# Side-chain swaps in a nanobody against a DUF4479 protein

The target is a DUF4479 domain-containing protein from Bacillales.

Target sequence: MYVFYNNKGIGDVLLIPLKSIDHAKFTYETYNDVVKIIDNETKEVIGYNLFQASSYFSTLENGKLKLDEQLLEELQGIFKKNDVEGTLDIDLSPKFIVGHVIDIAPHENADKLRVCQVDVGTEKLQIVCGAPNVDKDQKVVVAKIGAIMPSGLEIKPSNLRGVDSFGMICSQKELGLPNAPKEKGIYVLPQDTKTGKEFAV

Starting nanobody, numbered sequentially along the chain: QVQLQESGGGLVQSGGSLRLSCAASRNDLARIWMGWYRQAPGNQRELVASIIGAALTNYVDSVKGRFTISRDIAENTVYLQMNSLNPEDTAVYYCKGNFLTRTGLYDYWGKGTQVTVSS

Modelled complex:
Amino acid sequence: MYVFYNNKGIGDVLLIPLKSIDHAKFTYETYNDVVKIIDNETKEVIGYNLFQASSYFSTLENGKLKLDEQLLEELQGIFKKNDVEGTLDIDLSPKFIVGHVIDIAPHENADKLRVCQVDVGTEKLQIVCGAPNVDKDQKVVVAKIGAIMPSGLEIKPSNLRGVDSFGMICSQKELGLPNAPKEKGIYVLPQDTKTGKEFAV
Amino acid sequence: QVQLQESGGGLVQSGGSLRLSCAASRNDLARIWMGWYRQAPGNQRELVASIIGAALTNYVDSVKGRFTISRDIAENTVYLQMNSLNPEDTAVYYCKGNFLTRTGLYDYWGKGTQVTVSS
Repeated sequence: MYVFYNNKGIGDVLLIPLKSIDHAKFTYETYNDVVKIIDNETKEVIGYNLFQASSYFSTLENGKLKLDEQLLEELQGIFKKNDVEGTLDIDLSPKFIVGHVIDIAPHENADKLRVCQVDVGTEKLQIVCGAPNVDKDQKVVVAKIGAIMPSGLEIKPSNLRGVDSFGMICSQKELGLPNAPKEKGIYVLPQDTKTGKEFAV
Repeated sequence: QVQLQESGGGLVQSGGSLRLSCAASRNDLARIWMGWYRQAPGNQRELVASIIGAALTNYVDSVKGRFTISRDIAENTVYLQMNSLNPEDTAVYYCKGNFLTRTGLYDYWGKGTQVTVSS
């Protein structure tokens, strides 16, 4: 997850986007330098803008900044200083994880789909995959629920012809990697790759 | 004053591609939400694609897989890449953005750019 700053492009404002929305109906609540942004239909917080951002950080470079645990703690302190109630409930857990395909079965309702059981270290996920090269015992890149693909697509629970899928087994093209193969297929990692390790996107 | 300017429209054959650009004036790029709308003759203006920040995107079903919205914050520009165009995509395309201050929310529209897809 990333936050964005560019004092030339957007002024001295740190953008903290949390959720995508499919409409332009939102409201806001102002807390000194912090503006909370709320989806007016669901009432969910979709993001924050931190104004006068340069006054809160000793260094602040233009571009995207990874929202890691240290930055989240700094933001919690800033929000408290601005009388923003509660804690920032932001899931920083890695969303792109090395998985191990531990079982694979044909999809009962689709000839080109397969139902995979994938170990991601902390849990086992059922993932429906249509790639021709998916096979048992492979090490793969799993995009978990809540992952944002390089294309901007958010990974959500899905049902593919009657079978639930709780993630995505990624290709090199879907990961935006340079020199991705032209033929369709998932990215198969070396067998010694550690299951459950974060994959950097 | 915030100004949005679309470019990249024109005439293209069915199956072709166009890339629309929406440039904002200095320090006037929307701080929440940017979107592309379109309006065909006789129809209401409809949302096509939207982006929050530089990454969180959404699309209407009729353009999924064919259109891609993106944003370059450093250049104050939002793009709409349109592939596999068909005559039903013919419309005036409008850029919309939201400029959020500490005390106000302002909506800004571009003047529109014509996209015409011939069969």

All structures and effects on binding here are a prediction model's presumably reasonable guesses, not measurements.

## Y59K

Binder Tyr59, in CDR2, has no steady contact with the target. Introduce Y59K and what you get is a decline in predicted binding. The variant cannot be placed reliably on the target, and the contacts do not explain why. Tyr59 stays.

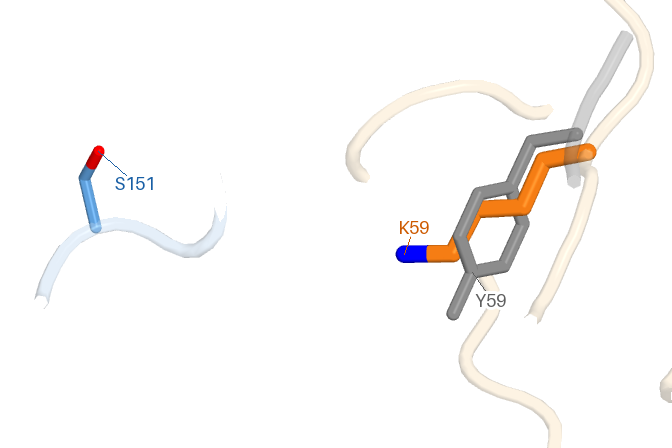
Y59K near target Ser151, with the old side chain gray, the new one orange and the target blue. Only one of the repeated predictions is pictured each time, with dashes for its possible hydrogen bonds; the text counts only contacts that most of the models share.

## G53Y, R102F and L105Y

In CDR2, Gly53 grazes target Pro17. In CDR3, Arg102 forms a salt bridge with target Asp33, hydrogen-bonds to Thr30 and Asn32 and leans on Phe51, while Leu105 rests on target Phe26 and Tyr28. Applied to the parent sequence, the three swaps disfavor modelled binding and are dropped. No dependable pose emerges. Phenylalanine cannot keep the salt bridge, a plausible cost, but any of the swaps could be responsible.

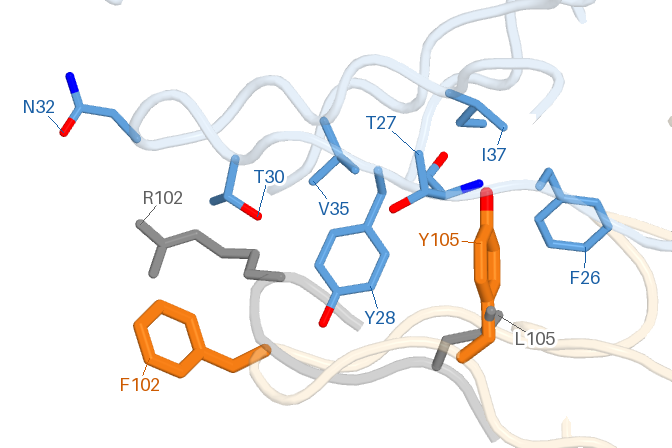
R102F and L105Y laid onto the parent's pose, near target Phe26, Tyr28, Thr30 and Asn32.

## N98Q

Asn98 of CDR3 lies against target Phe26. Under N98Q, predicted affinity goes down, so the parent sequence stands. The variant's placement is uncertain; perhaps the longer polar side chain is awkward beside the aromatic ring.

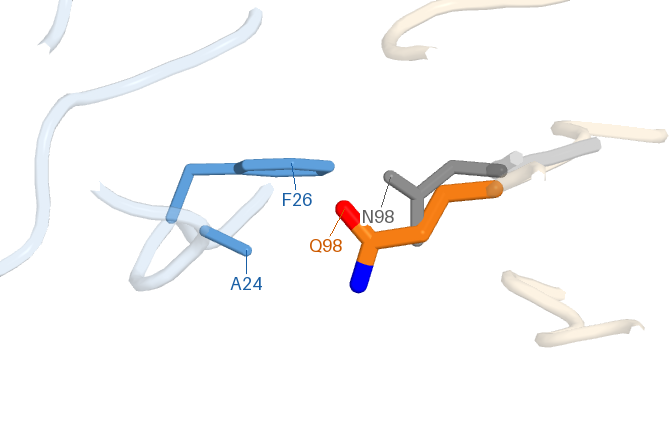
N98Q beside target Ala24 and Phe26.

## L56F

Leu56 of CDR2 lies along target Pro17, Leu18, Lys19 and Ser20 and touches Ile148. Introduce L56F and you get an improvement in predicted binding, making this the parent sequence.

Phe56 keeps those neighbors, reaches target Glu154 and makes a main-chain hydrogen bond with target Gly152. Elsewhere, binder Asp28 gains a hydrogen bond to target Gly9, and binder Arg31 engages target Leu15 and Asn49. The broad ring probably covers this shelf more fully than leucine does.

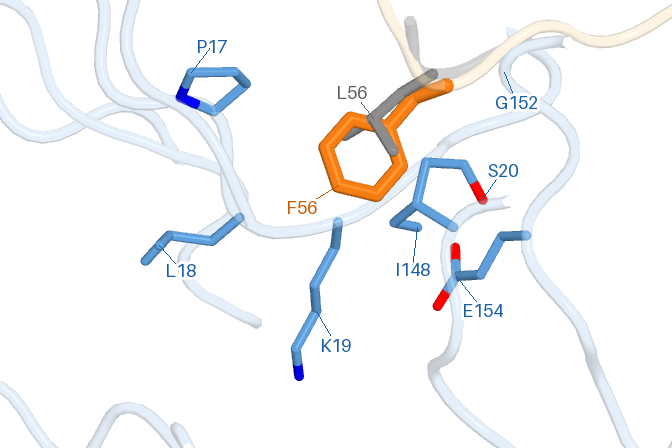
L56F among target Pro17 to Ser20, Ile148, Gly152 and Glu154.

## T101G

Thr101 of CDR3 only brushes target Val35 and Phe51. Applied to the parent sequence, T101G strongly disfavors computed binding and is discarded. There is no trustworthy complex to inspect. Such light contacts hardly explain the loss, so I suspect glycine loosens the loop between binder Leu100 and Arg102, which both grip the target.

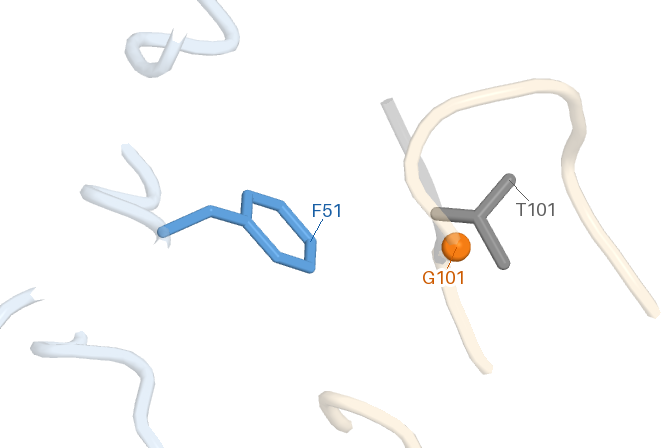
T101G next to target Phe51.

## S50I, I52F and G53N

All three sit in CDR2: Ser50 skims target Ile21, Ile52 presses on target Ser20 and Ile21, and Gly53 just reaches target Phe4. Under these swaps, expected affinity falls steeply, and the variant is set aside. It has no well-defined pose. Enlarging three nearby residues may overcrowd the loop, though this variant cannot single out a culprit.

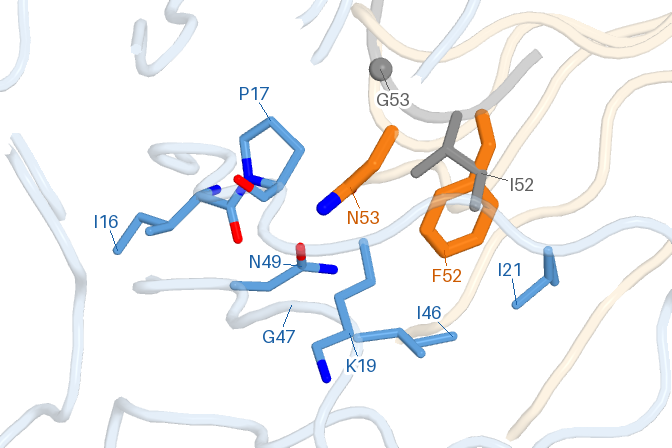
I52F and G53N with target residues including Pro17, Ile21, Ile46 and Asn49.

## I32N

Ile32 of CDR1 sits on target Phe26 and Ile37. Introduce I32N and the result is a large decline in predicted binding, so isoleucine stays. The model finds no convincing arrangement for the pair. An amide on this hydrophobic patch would probably give up its water without finding hydrogen-bond partners in return.

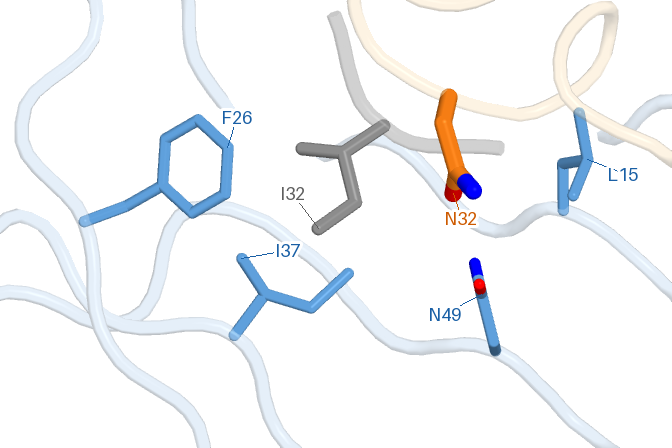
I32N laid onto the parent's pose, with target Leu15, Phe26, Ile37 and Asn49.

## T101V

This swap replaces the hydroxyl of binder Thr101, at the fringe of target Val35 and Phe51, with a methyl. Applied to the parent sequence, T101V disfavors modelled binding and is not kept.

Val101 grazes target Phe51. Binder Thr57 gains a hydrogen bond to target Ser151, but binder Asp28 and Arg31 lose theirs to target Gly9 and Asn49. Valine preserves threonine's branched shape, so the hydroxyl, which glycine also lacks, may matter, perhaps by steadying the loop.

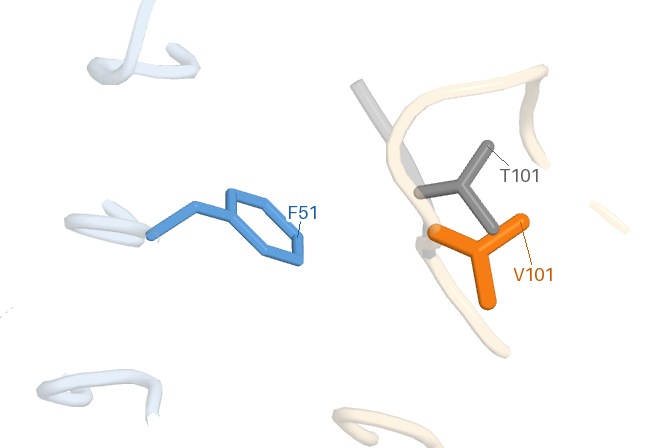
T101V next to target Phe51.

## I52F

Binder Ile52, against target Ser20 and Ile21, now changes alone. Under I52F, predicted affinity goes up, and the variant becomes the parent sequence.

The ring touches target Pro17, Ile21, Phe26, Ile37 and Ile46, apparently filling a hydrophobic pocket that isoleucine only borders. Binder Ala55, Thr57 and Arg102 pick up target Phe4, Ser151 and Val35, respectively, while binder Asp28 and Arg31 give up contacts with target Gly9, Ile10 and Val13. The earlier triple's loss therefore probably arises from S50I, G53N or the combination.

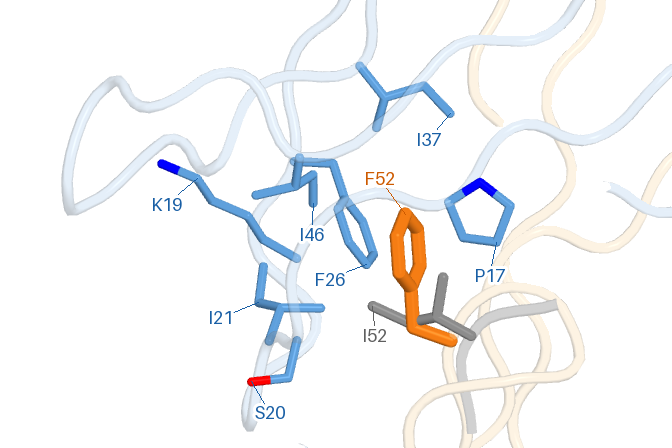
I52F among target Pro17, Ile21, Phe26, Ile37 and Ile46.

## F52T, A54W and F56S

Within CDR2, Phe52 occupies that pocket, Ala54 rests on target Phe4, and Phe56 covers the shelf by target Pro17 and Ile148. Introduce all three swaps and what you get is a sharp drop in computed binding, so none is retained. The variant cannot be positioned with any assurance. Trading two rings for small polar groups likely sacrifices much buried surface, and tryptophan may also be too bulky.

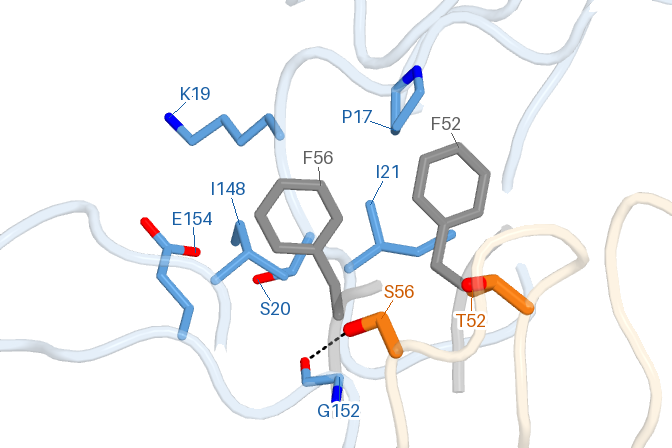
F56S and F52T near target Pro17, Lys19, Ser20, Ile21 and Ile148.

## A55V, N98I and L105Q

Ala55 of CDR2 touches target Phe4. In CDR3, Asn98 meets target Phe26, and Leu105 meets target Phe26 and Tyr28. Applied to the parent sequence, these swaps favor predicted binding, and all three are carried forward.

Val55 spans target Phe4 and Pro17, Ile98 covers target Ala24 and Phe26, and Gln105 retains only target Tyr28. Added nonpolar contact at 55 and 98 is a reasonable explanation, but the individual contributions cannot be separated.

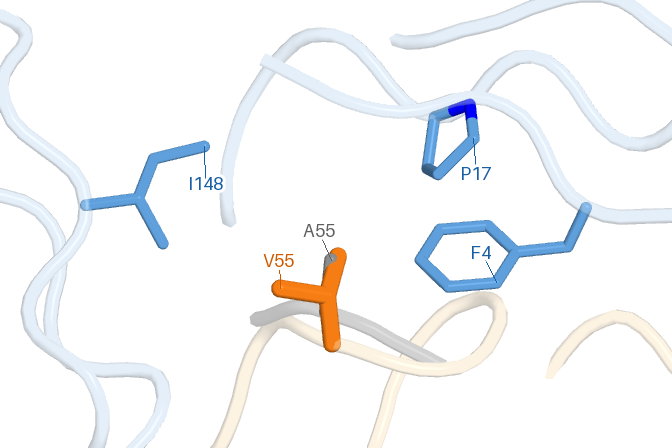
A55V with target Phe4, Pro17 and Ile148.

## A30V

Ala30 of CDR1 contacts target Val13. Under A30V, modelled affinity holds about steady, and the parent sequence keeps alanine. Val30 adds target Ile10 and Phe51, but binder Asn27 loses its packing against target Gly9 and its main-chain hydrogen bonds with Ile10 and Gly11. The gains and losses may simply cancel.

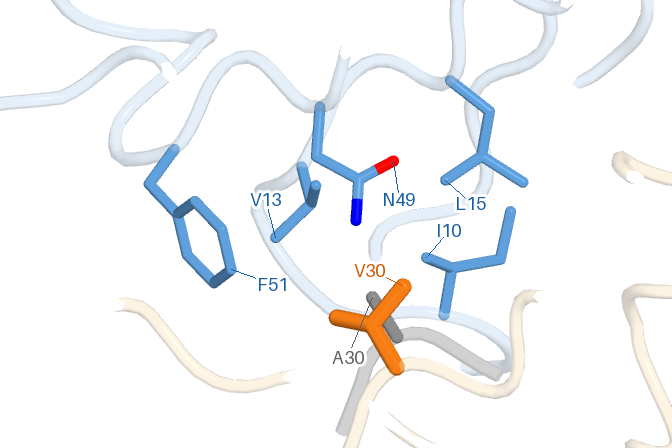
A30V among target Ile10, Val13, Leu15, Asn49 and Phe51.

## G53S

Binder Gly53 makes only glancing contact with target Pro17. Introduce G53S and there is no real shift in predicted binding, so glycine remains. Ser53 sits more firmly against that proline, while binder Ala30 loses target Val13. There seems to be room for a small side chain, but little reward.

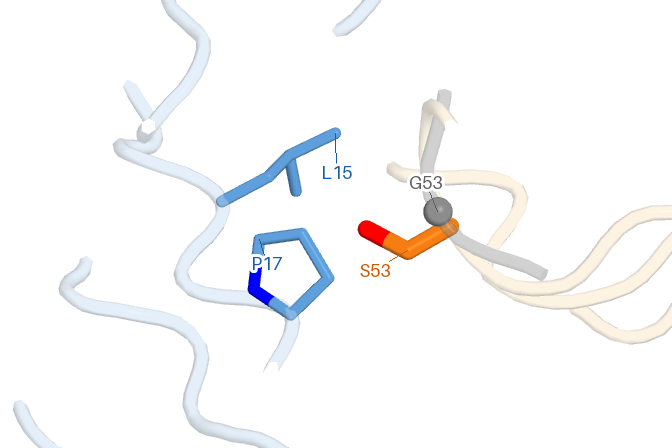
G53S beside target Leu15 and Pro17.

## I98E

Binder Ile98 lies over target Ala24 and Phe26. Applied to the parent sequence, I98E disfavors computed binding and is dropped. Glu98 touches only target Phe26, which gains contact with binder Gln105 but loses binder Phe52. A carboxylate is probably costly to bury here, in keeping with the earlier decline for the similarly shaped, polar glutamine.

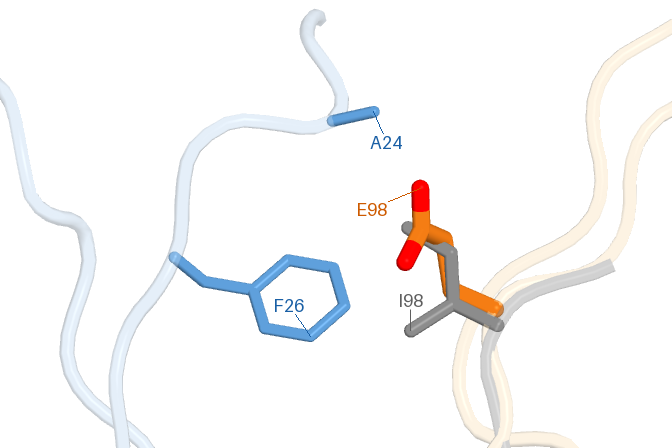
I98E beside target Ala24 and Phe26.

## R31I

In the current parent sequence, Arg31 of CDR1 has no persistent target contact. Under R31I, expected affinity is essentially unchanged, and arginine stays. Ile31 merely brushes target Leu15, suggesting that neither side chain contributes much in this setting.

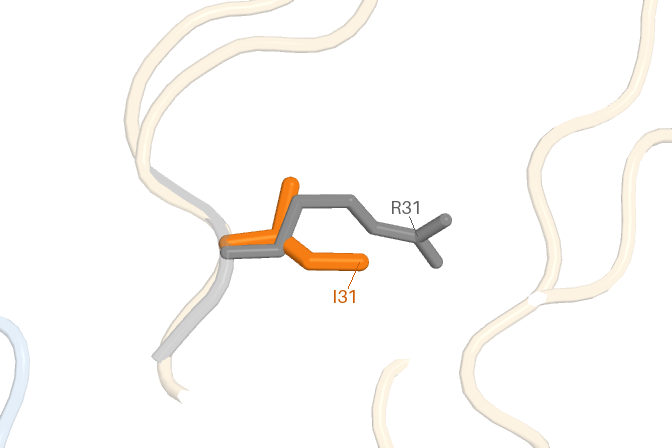
R31I, with no target residue close enough to draw.

## The final design and what the target wants

The best design carries I52F, A55V, L56F, N98I and L105Q, and is predicted to bind far better than the start, with a confidently modelled interface.

Final sequence: QVQLQESGGGLVQSGGSLRLSCAASRNDLARIWMGWYRQAPGNQRELVASIFGAVFTNYVDSVKGRFTISRDIAENTVYLQMNSLNPEDTAVYYCKGIFLTRTGQYDYWGKGTQVTVSS

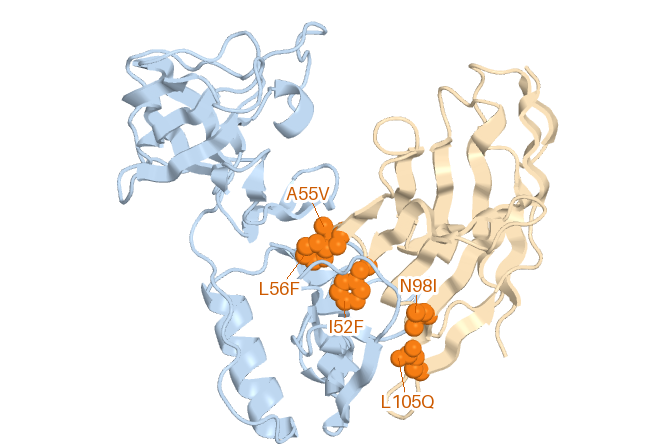
The final complex, with the target pale blue, the binder pale orange and side chains that differ from the start as orange spheres.

The predictions favor hydrophobic coverage of the target around Pro17, Ile21, Phe26 and Ile37. The clearest evidence is for phenylalanine at binder positions 52 and 56, one in the pocket and one on the shelf, since each helps as a single swap. Isoleucine is preferred at binder 32 and 98, both against target Phe26. Val55 and Gln105 are supported only as part of a group.

Around this core, the modelled binder packs Trp33, Ile73 and Leu100 against the target, hydrogen-bonds to its backbone through Asn27, Thr57, Asn58 and Asn76, and pairs Arg102 with target Asp33, though no variant tests these individually. Binder Thr101 is favored despite its slight contact.

The predictions argue against asparagine at binder 32, long polar or acidic side chains at 98, glycine or valine at 101, and lysine at 59. They also disfavor the combinations that put larger residues at 53 or remove both CDR2 phenylalanines. Extra contact alone is not enough: valine at 30 and serine at 53 each add some, lose some elsewhere, and bring no predicted gain.